# A minibinder against the UPF0102 protein EON81_00730

An isoleucine sits midway along a helix of the bacterial UPF0102 protein EON81_00730, with aromatic side chains near it and charged ones to either side. This helix and the neighboring strands form the site for a 72-residue minibinder, which approaches with a β-sheet. All structures and binding changes described here come from computation, and none is measured in the laboratory.

Target sequence: MPHPPSIVRARSGDTGAAVPSRSELGAKFERIAADYLRDQGWTIVTRRWRGGGGELDLVAVEGEILVFVEVKASMAPGFAPEENMGTVKQRRLAGAMAAYLDSVGESEDRPCRLDLIAFDSEGMRHHRDIFSE

Starting binder sequence: MSRLEAELDEDGVLSIRGEDFRIWIFFDSATDLFILILPRLSDGSSAYARLTPDELRRFLRELARAARRRRR

Here is the predicted structure of the unmutated complex.
Amino acid sequence: MPHPPSIVRARSGDTGAAVPSRSELGAKFERIAADYLRDQGWTIVTRRWRGGGGELDLVAVEGEILVFVEVKASMAPGFAPEENMGTVKQRRLAGAMAAYLDSVGESEDRPCRLDLIAFDSEGMRHHRDIFSE
Amino acid sequence: MSRLEAELDEDGVLSIRGEDFRIWIFFDSATDLFILILPRLSDGSSAYARLTPDELRRFLRELARAARRRRR
């Protein structure tokens, strides 16, 4: 099993500054994903929402369904972005999703799901309803 | 072309939209490569290319040459 690429970046700019190259690249893929979803008729509600101990890349609506969208890109050959959704990340996403619903006054009964948009050398892929069954 | 729409957003992503296609292009300063994403509208897949500035220029020149040869 190949390991995810190990990109060693020194963290600097502790107060409110993101690592420039990672932050900038992530923002570009998130923008592209948002454009793609809008092309599909979705409404983008917000980007980079923080709460509940995590961060949500995109929050969107498809019809009546609230959809949280994680955006991942891999620049390394042989590693699929889909393989980097570990348990710690899943837990942080669940916390952020719950916090988001609370912050907008929505019931936990509202239909919602988590999607993944992945980018790599084979292109862009949209995986619907990940972590369900 | 009057039917093409091009927009450079605040994140530095150039979006080119036609009637039935979309192209995203941006420059990745960490690798000095242009990233091109071209969806295929018929099946929802996309092509993803990483090109140096010189490779992008050469690609455009080769397209122009091919078009010229067809015209004679």

The isoleucine is the target's I32, and the binder's V13, W24, F26 and I37 gather around it. Each round mutates the baseline, meaning the best binder so far, and is judged against it.

## The target helix and the binder's loops

Round 1 makes V13Q, and the modelled interaction gets weaker. The valine, on the binder's second strand, rests against the target's K28 and I32. The glutamine variant yields no reliable pose, so its contacts are unknown, but a polar amide is plausibly a poor partner for I32 and the hydrocarbon stem of K28. The starting design remains the baseline.

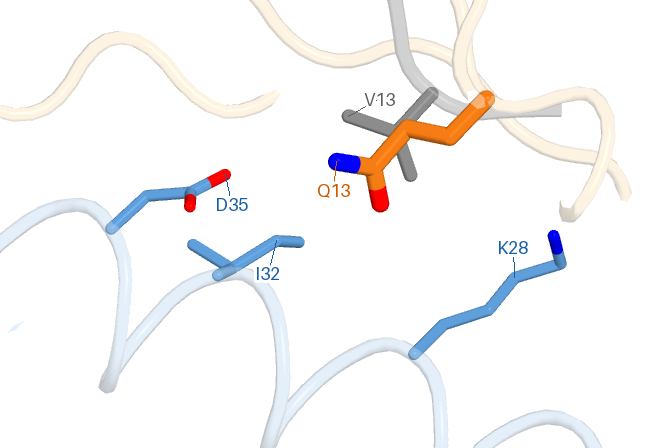
V13Q beside the target's K28, I32 and D35, with the old side chain gray, the new one orange and target residues blue, as in the other close-ups. In every panel, a dashed line is a polar contact in that particular model; the discussion ignores those that don't recur across predictions.

In round 2, E10R leaves predicted binding about the same. The loop glutamate forms a salt bridge with the target's R31, whereas arginine finds no lasting partner. The binder's D9 and D11 also pair with R31 in the baseline, which may make this bridge expendable. The mutation is not kept.

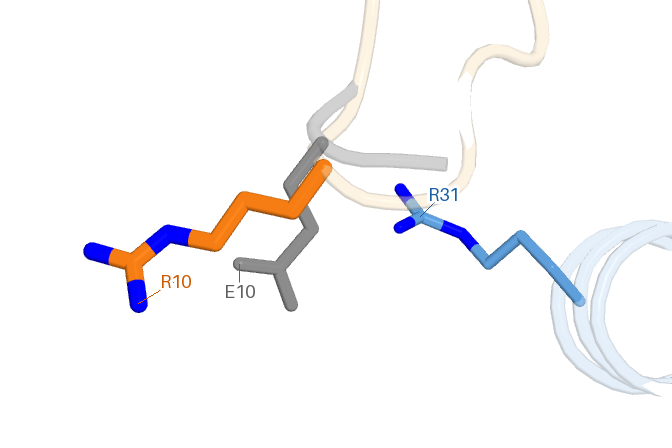
E10R with the target's R31.

Round 3 tries A30N, to which the calculation is indifferent. Neither alanine nor asparagine at this loop position holds a steady contact with the target, and alanine stays.

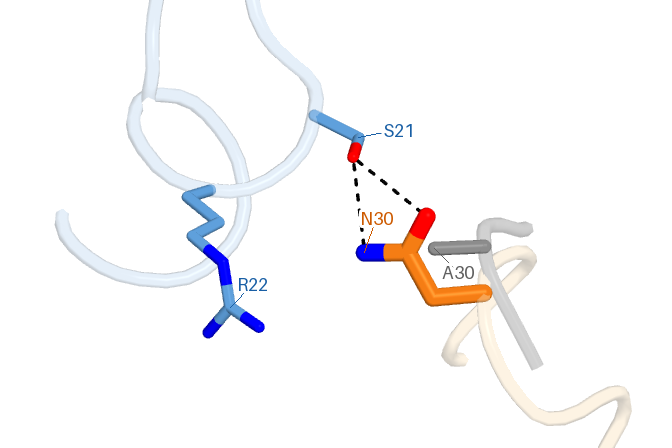
A30N with the target's S21 and R22.

F26I, in round 4, comes out level in the prediction. From the third strand, phenylalanine lies against the target's L25, K28, F29 and I32. Isoleucine keeps all but I32, while the binder's V13 gains contact with the target's R31. An aromatic ring therefore seems optional on this nonpolar patch, though the baseline retains it.

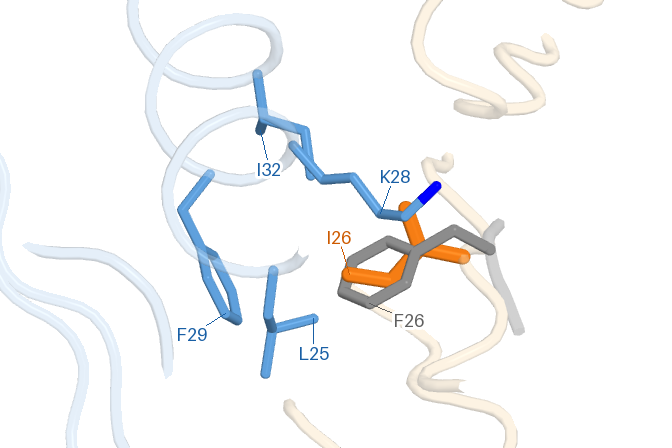
F26I among the target's L25, K28, F29 and I32.

Round 5 introduces R17K, with little change in the modelled interaction. The arginine, on the second strand, only grazes the target's D39, and lysine forms a salt bridge with it. Exposed ion pairs often gain little because they compete with water, which may apply here. The lysine is not adopted.

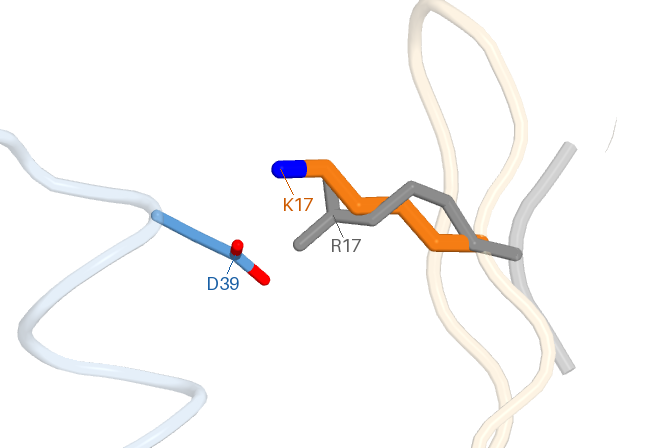
R17K with the target's D39.

D11E is computed to be roughly neutral in round 6. The loop aspartate has a backbone hydrogen bond to the target's K28 and salt bridges with its R31 and R47. The longer glutamate keeps only the hydrogen bond, and the contacts do not explain why that costs so little. The baseline is unchanged.

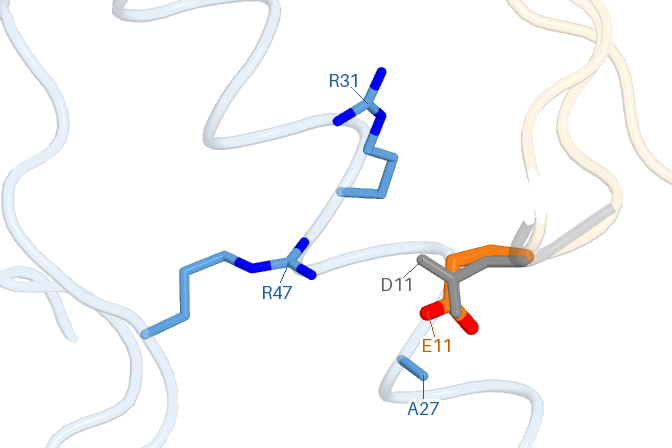
D11E with the target's A27, R31 and R47.

Round 7 makes F26Q, a poorer predicted binder. No trustworthy pose emerges to replace the ring's packing on the target's L25, K28, F29 and I32. Since isoleucine is tolerated here, the likely difficulty is the amide's polarity. Phenylalanine stays.

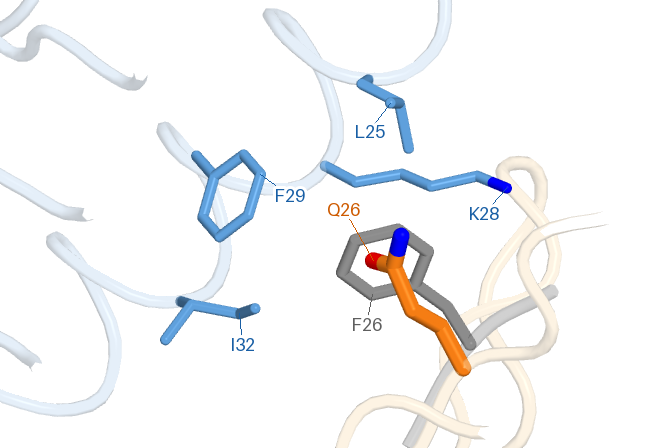
F26Q among the target's L25, K28, F29 and I32.

In round 8, F26W is disfavored by the calculation and set aside. Tryptophan could in principle cover the same target patch as phenylalanine, but the variant cannot be placed with confidence. The larger ring may not fit, which would mean this position restricts size as well as polarity.

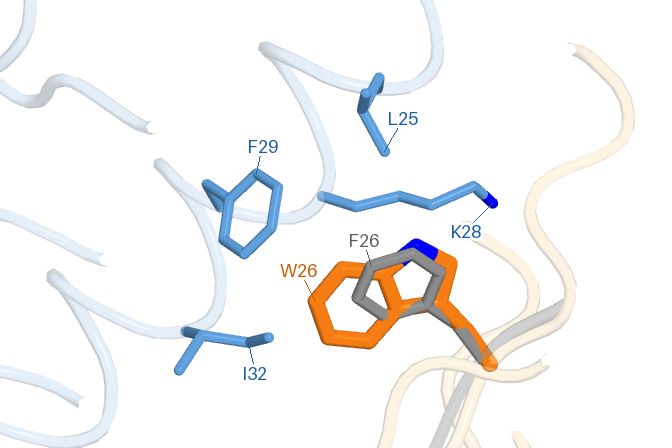
F26W, overlaid on the baseline pose, with the target's L25, K28, F29 and I32.

With E10S in round 9, the modelled interaction holds steady. Serine gives up the glutamate's salt bridge to the target's R31 and makes no stable contact of its own. As with arginine, the bridge appears dispensable. The baseline keeps E10.

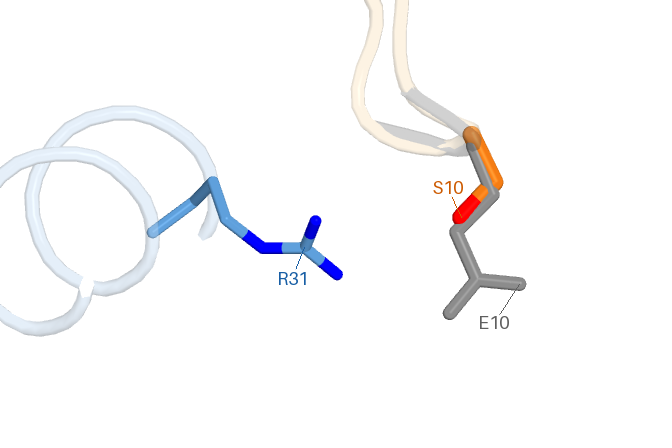
E10S with the target's R31.

## The target's strands and the interface rim

Round 10 makes Y48I, and the modelled interaction gets stronger. Tyrosine on the binder's fifth strand spreads over the target's F29, M75, F119, D120, S121 and G123, while isoleucine touches just M75, F119 and G123. The smaller footprint does not itself explain the gain. A compact, β-branched side chain may fit these nonpolar partners more easily, and it also suits a strand. Y48I enters the baseline.

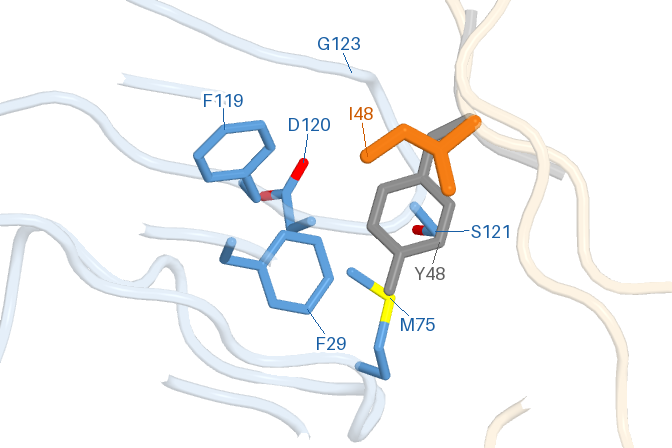
Y48I with the target's F29, M75, F119, D120, S121 and G123.

R40H makes no appreciable difference to the prediction in round 11. The arginine, on the fourth strand, brushes the target's Q40, and histidine has no persistent contact. The binder's R50 also loses its packing on the target's M75. Neither contact seems to bear much load, and the mutation is dropped.

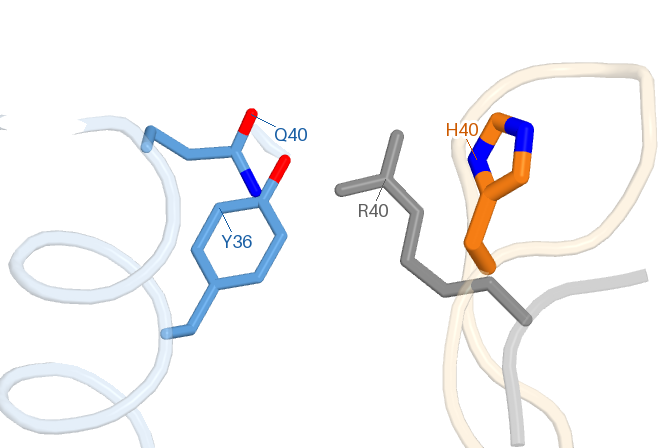
R40H with the target's Y36 and Q40.

Round 12 combines D9E, A47L and R50I, and the variant ties with the baseline in the prediction. On the first strand, glutamate preserves the aspartate's packing and salt bridge with the target's R31. On the fifth, leucine loses the alanine's faint touch on the target's G123, and isoleucine rests on the target's M75 as arginine does. The binder's D11 loses its bridge to the target's R47. Individual effects could be small or could cancel, and none of these mutations is carried forward.

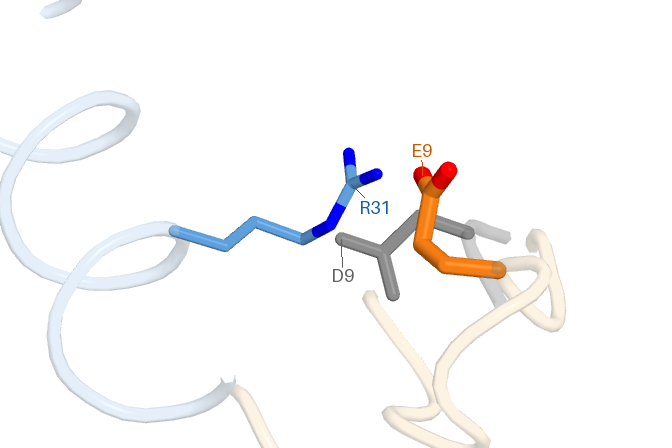
D9E with the target's R31.

## The nonpolar face of the target helix

In round 13, V13L, R22S and R50V together come out far behind in the prediction. In the baseline, V13 touches the target's K28 and I32, the binder's R22 pairs with the target's D35 and D39, and R50 lies on the target's M75. The variant has no dependable pose. Leucine may crowd the helix, and serine cannot form salt bridges, but the blame cannot be assigned to one mutation. All are discarded.

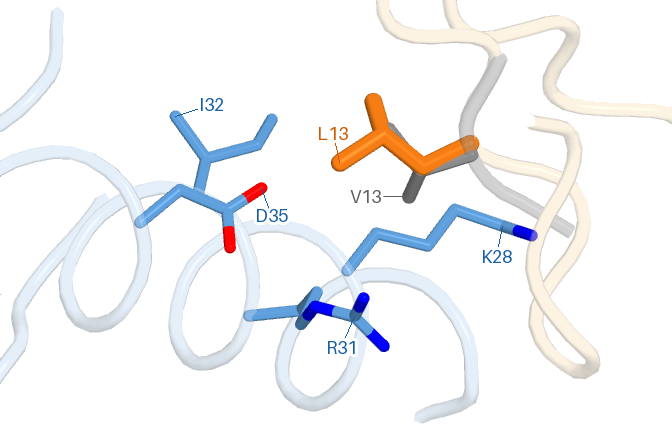
V13L, overlaid on the baseline pose, with the target's K28, R31, I32 and D35.

Round 14 tests V13A alone, and the modelled interaction gets much weaker. Alanine lacks the methyl branches that valine offers to the target's K28 and I32, and the binder's placement becomes uncertain. Taken with the glutamine result, this suggests a need for nonpolar bulk of about valine's size. V13 stays.

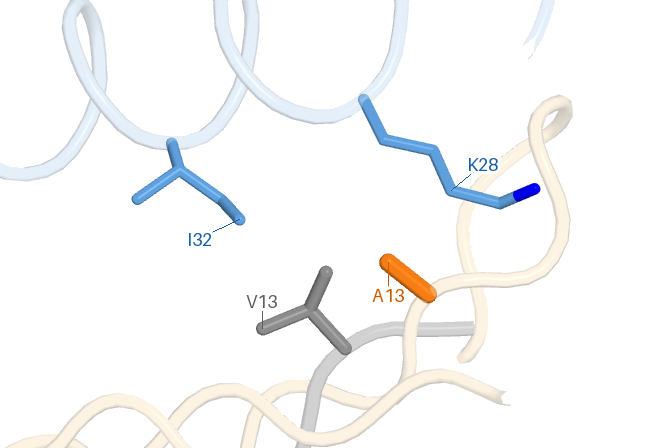
V13A with the target's K28 and I32.

Round 15 returns to F26W, now alongside I48, and it is again computed to be unfavorable. Phenylalanine still covers the target's L25, K28, F29 and I32, while tryptophan gives no credible pose. Excess bulk remains a reasonable explanation, and the baseline stands.

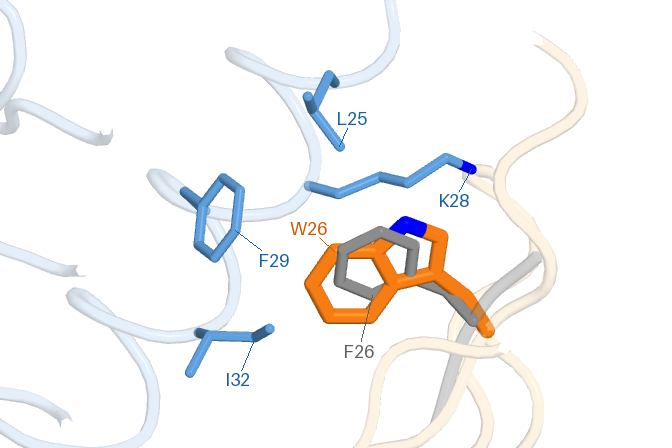
F26W, overlaid on the baseline pose, with the target's L25, K28, F29 and I32.

W24F, F26S and T31S produce a poorer predicted binder in round 16. In the baseline, W24 on the third strand lies against the target's I32 and D35 and hydrogen bonds to D35. F26 covers its nonpolar patch, and the binder's loop residue T31 has no steady partner. The variant's pose is unresolved, but phenylalanine lacks tryptophan's NH donor, and serine supplies little nonpolar surface. Either change could matter, and the set is not kept.

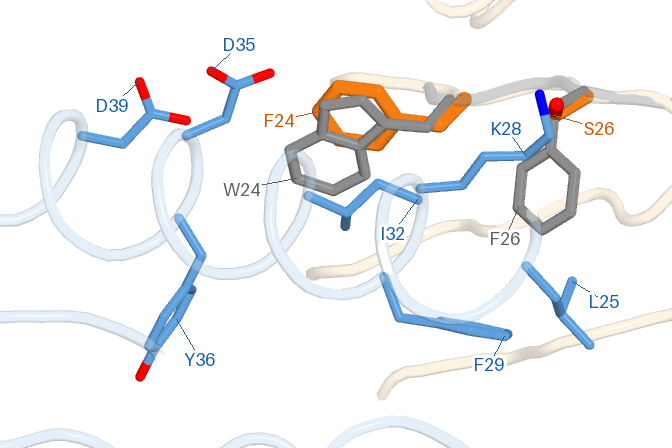
W24F and F26S, overlaid on the baseline pose, with the target's L25, K28, F29, I32, D35, Y36 and D39.

## The flanks of the helix and the adjoining strands

Round 17 makes P39Y, which comes out far ahead in the prediction. Proline on the fourth strand has no stable target contact, whereas tyrosine packs against the target's Y36 and M124. Elsewhere, the binder's V13 and L41 gain contact with the target's R31 and D39, respectively. The binder's R22 loses its bridge to the target's D35, and I48 leaves the target's M75.

The ring probably fills unused space between the target's helix and strand, where aromatic and methionine side chains make good partners. Replacing proline also restores a backbone NH, which may steady the binder's sheet. P39Y joins the baseline.

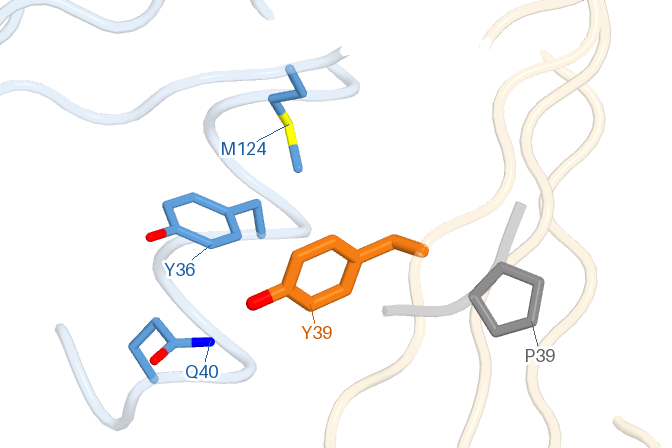
P39Y with the target's Y36, Q40 and M124.

In round 18, the combination of D9S, D11E and A30G is favored by the calculation. Serine keeps the aspartate's packing on the target's R31 but gives up the salt bridge. At position 11, aspartate has a backbone hydrogen bond to the target's K28 and a bridge to its R47. Glutamate retains both, adds a bridge to the target's R31, and packs along A27, K28 and R31. Glycine skims the target's P20, where alanine has no steady contact. The binder's R50 gains a hydrogen bond to the target's M75 backbone, while V13 loses touch with R31.

Removing the acid at position 9 may let the longer one at 11 take over R31. However, D11E alone is neutral on the earlier baseline, so the credit belongs to the set, which is carried forward whole.

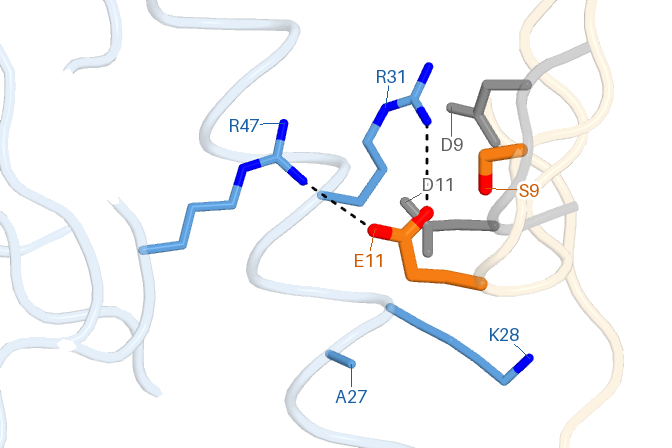
D11E and D9S with the target's A27, K28, R31 and R47.

Round 19 tries I48V, and predicted binding is essentially unchanged. In this baseline, isoleucine touches the target's M75, F119 and G123, while valine touches S121 and G123. Either compact, β-branched residue appears adequate, and isoleucine is retained.

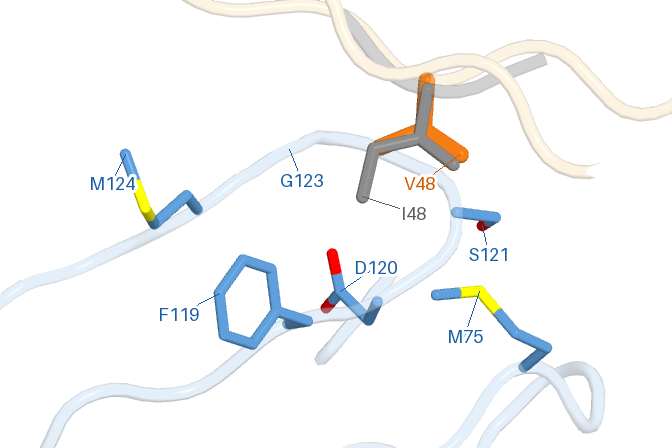
I48V with the target's M75, F119, D120, S121, G123 and M124.

## The assembled interface

The best design is the round 18 baseline, carrying D9S, D11E, A30G, P39Y and Y48I. It is a far better predicted binder than the starting design, and its interface is modelled with confidence.

Final binder sequence: MSRLEAELSEEGVLSIRGEDFRIWIFFDSGTDLFILILYRLSDGSSAIARLTPDELRRFLRELARAARRRRR

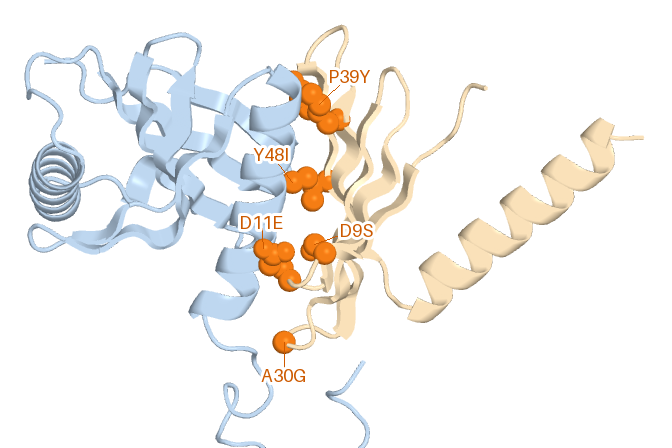
The whole final complex, with the target pale blue, the binder pale orange and side chains that differ from the start as orange spheres.

The predictions favor a closely fitted nonpolar surface over the target's L25, K28, F29 and I32. On the binder, that means valine at 13 and phenylalanine or isoleucine at 26. They disfavor glutamine at either position, alanine at 13 and tryptophan at 26. W24 and I37 complete this surface in the model, with W24 also hydrogen bonding to the target's D35, though neither is tested alone.

Toward the target's strands, the calculation prefers tyrosine to proline at binder position 39, against the target's Y36 and M124. At 48, near the target's G123, it prefers a compact branched residue to tyrosine.

Around the charged rim, the favored arrangement has the binder's E11 reaching the target's R31 and R47, in company with S9 and G30. The binder's R22 pairs with the target's D39, and S46 and R50 hydrogen bond to the target's backbone. Gaining or losing a salt bridge at binder positions 10 and 17 barely moves the prediction, so the shape and polarity of the packed side chains deserve attention first.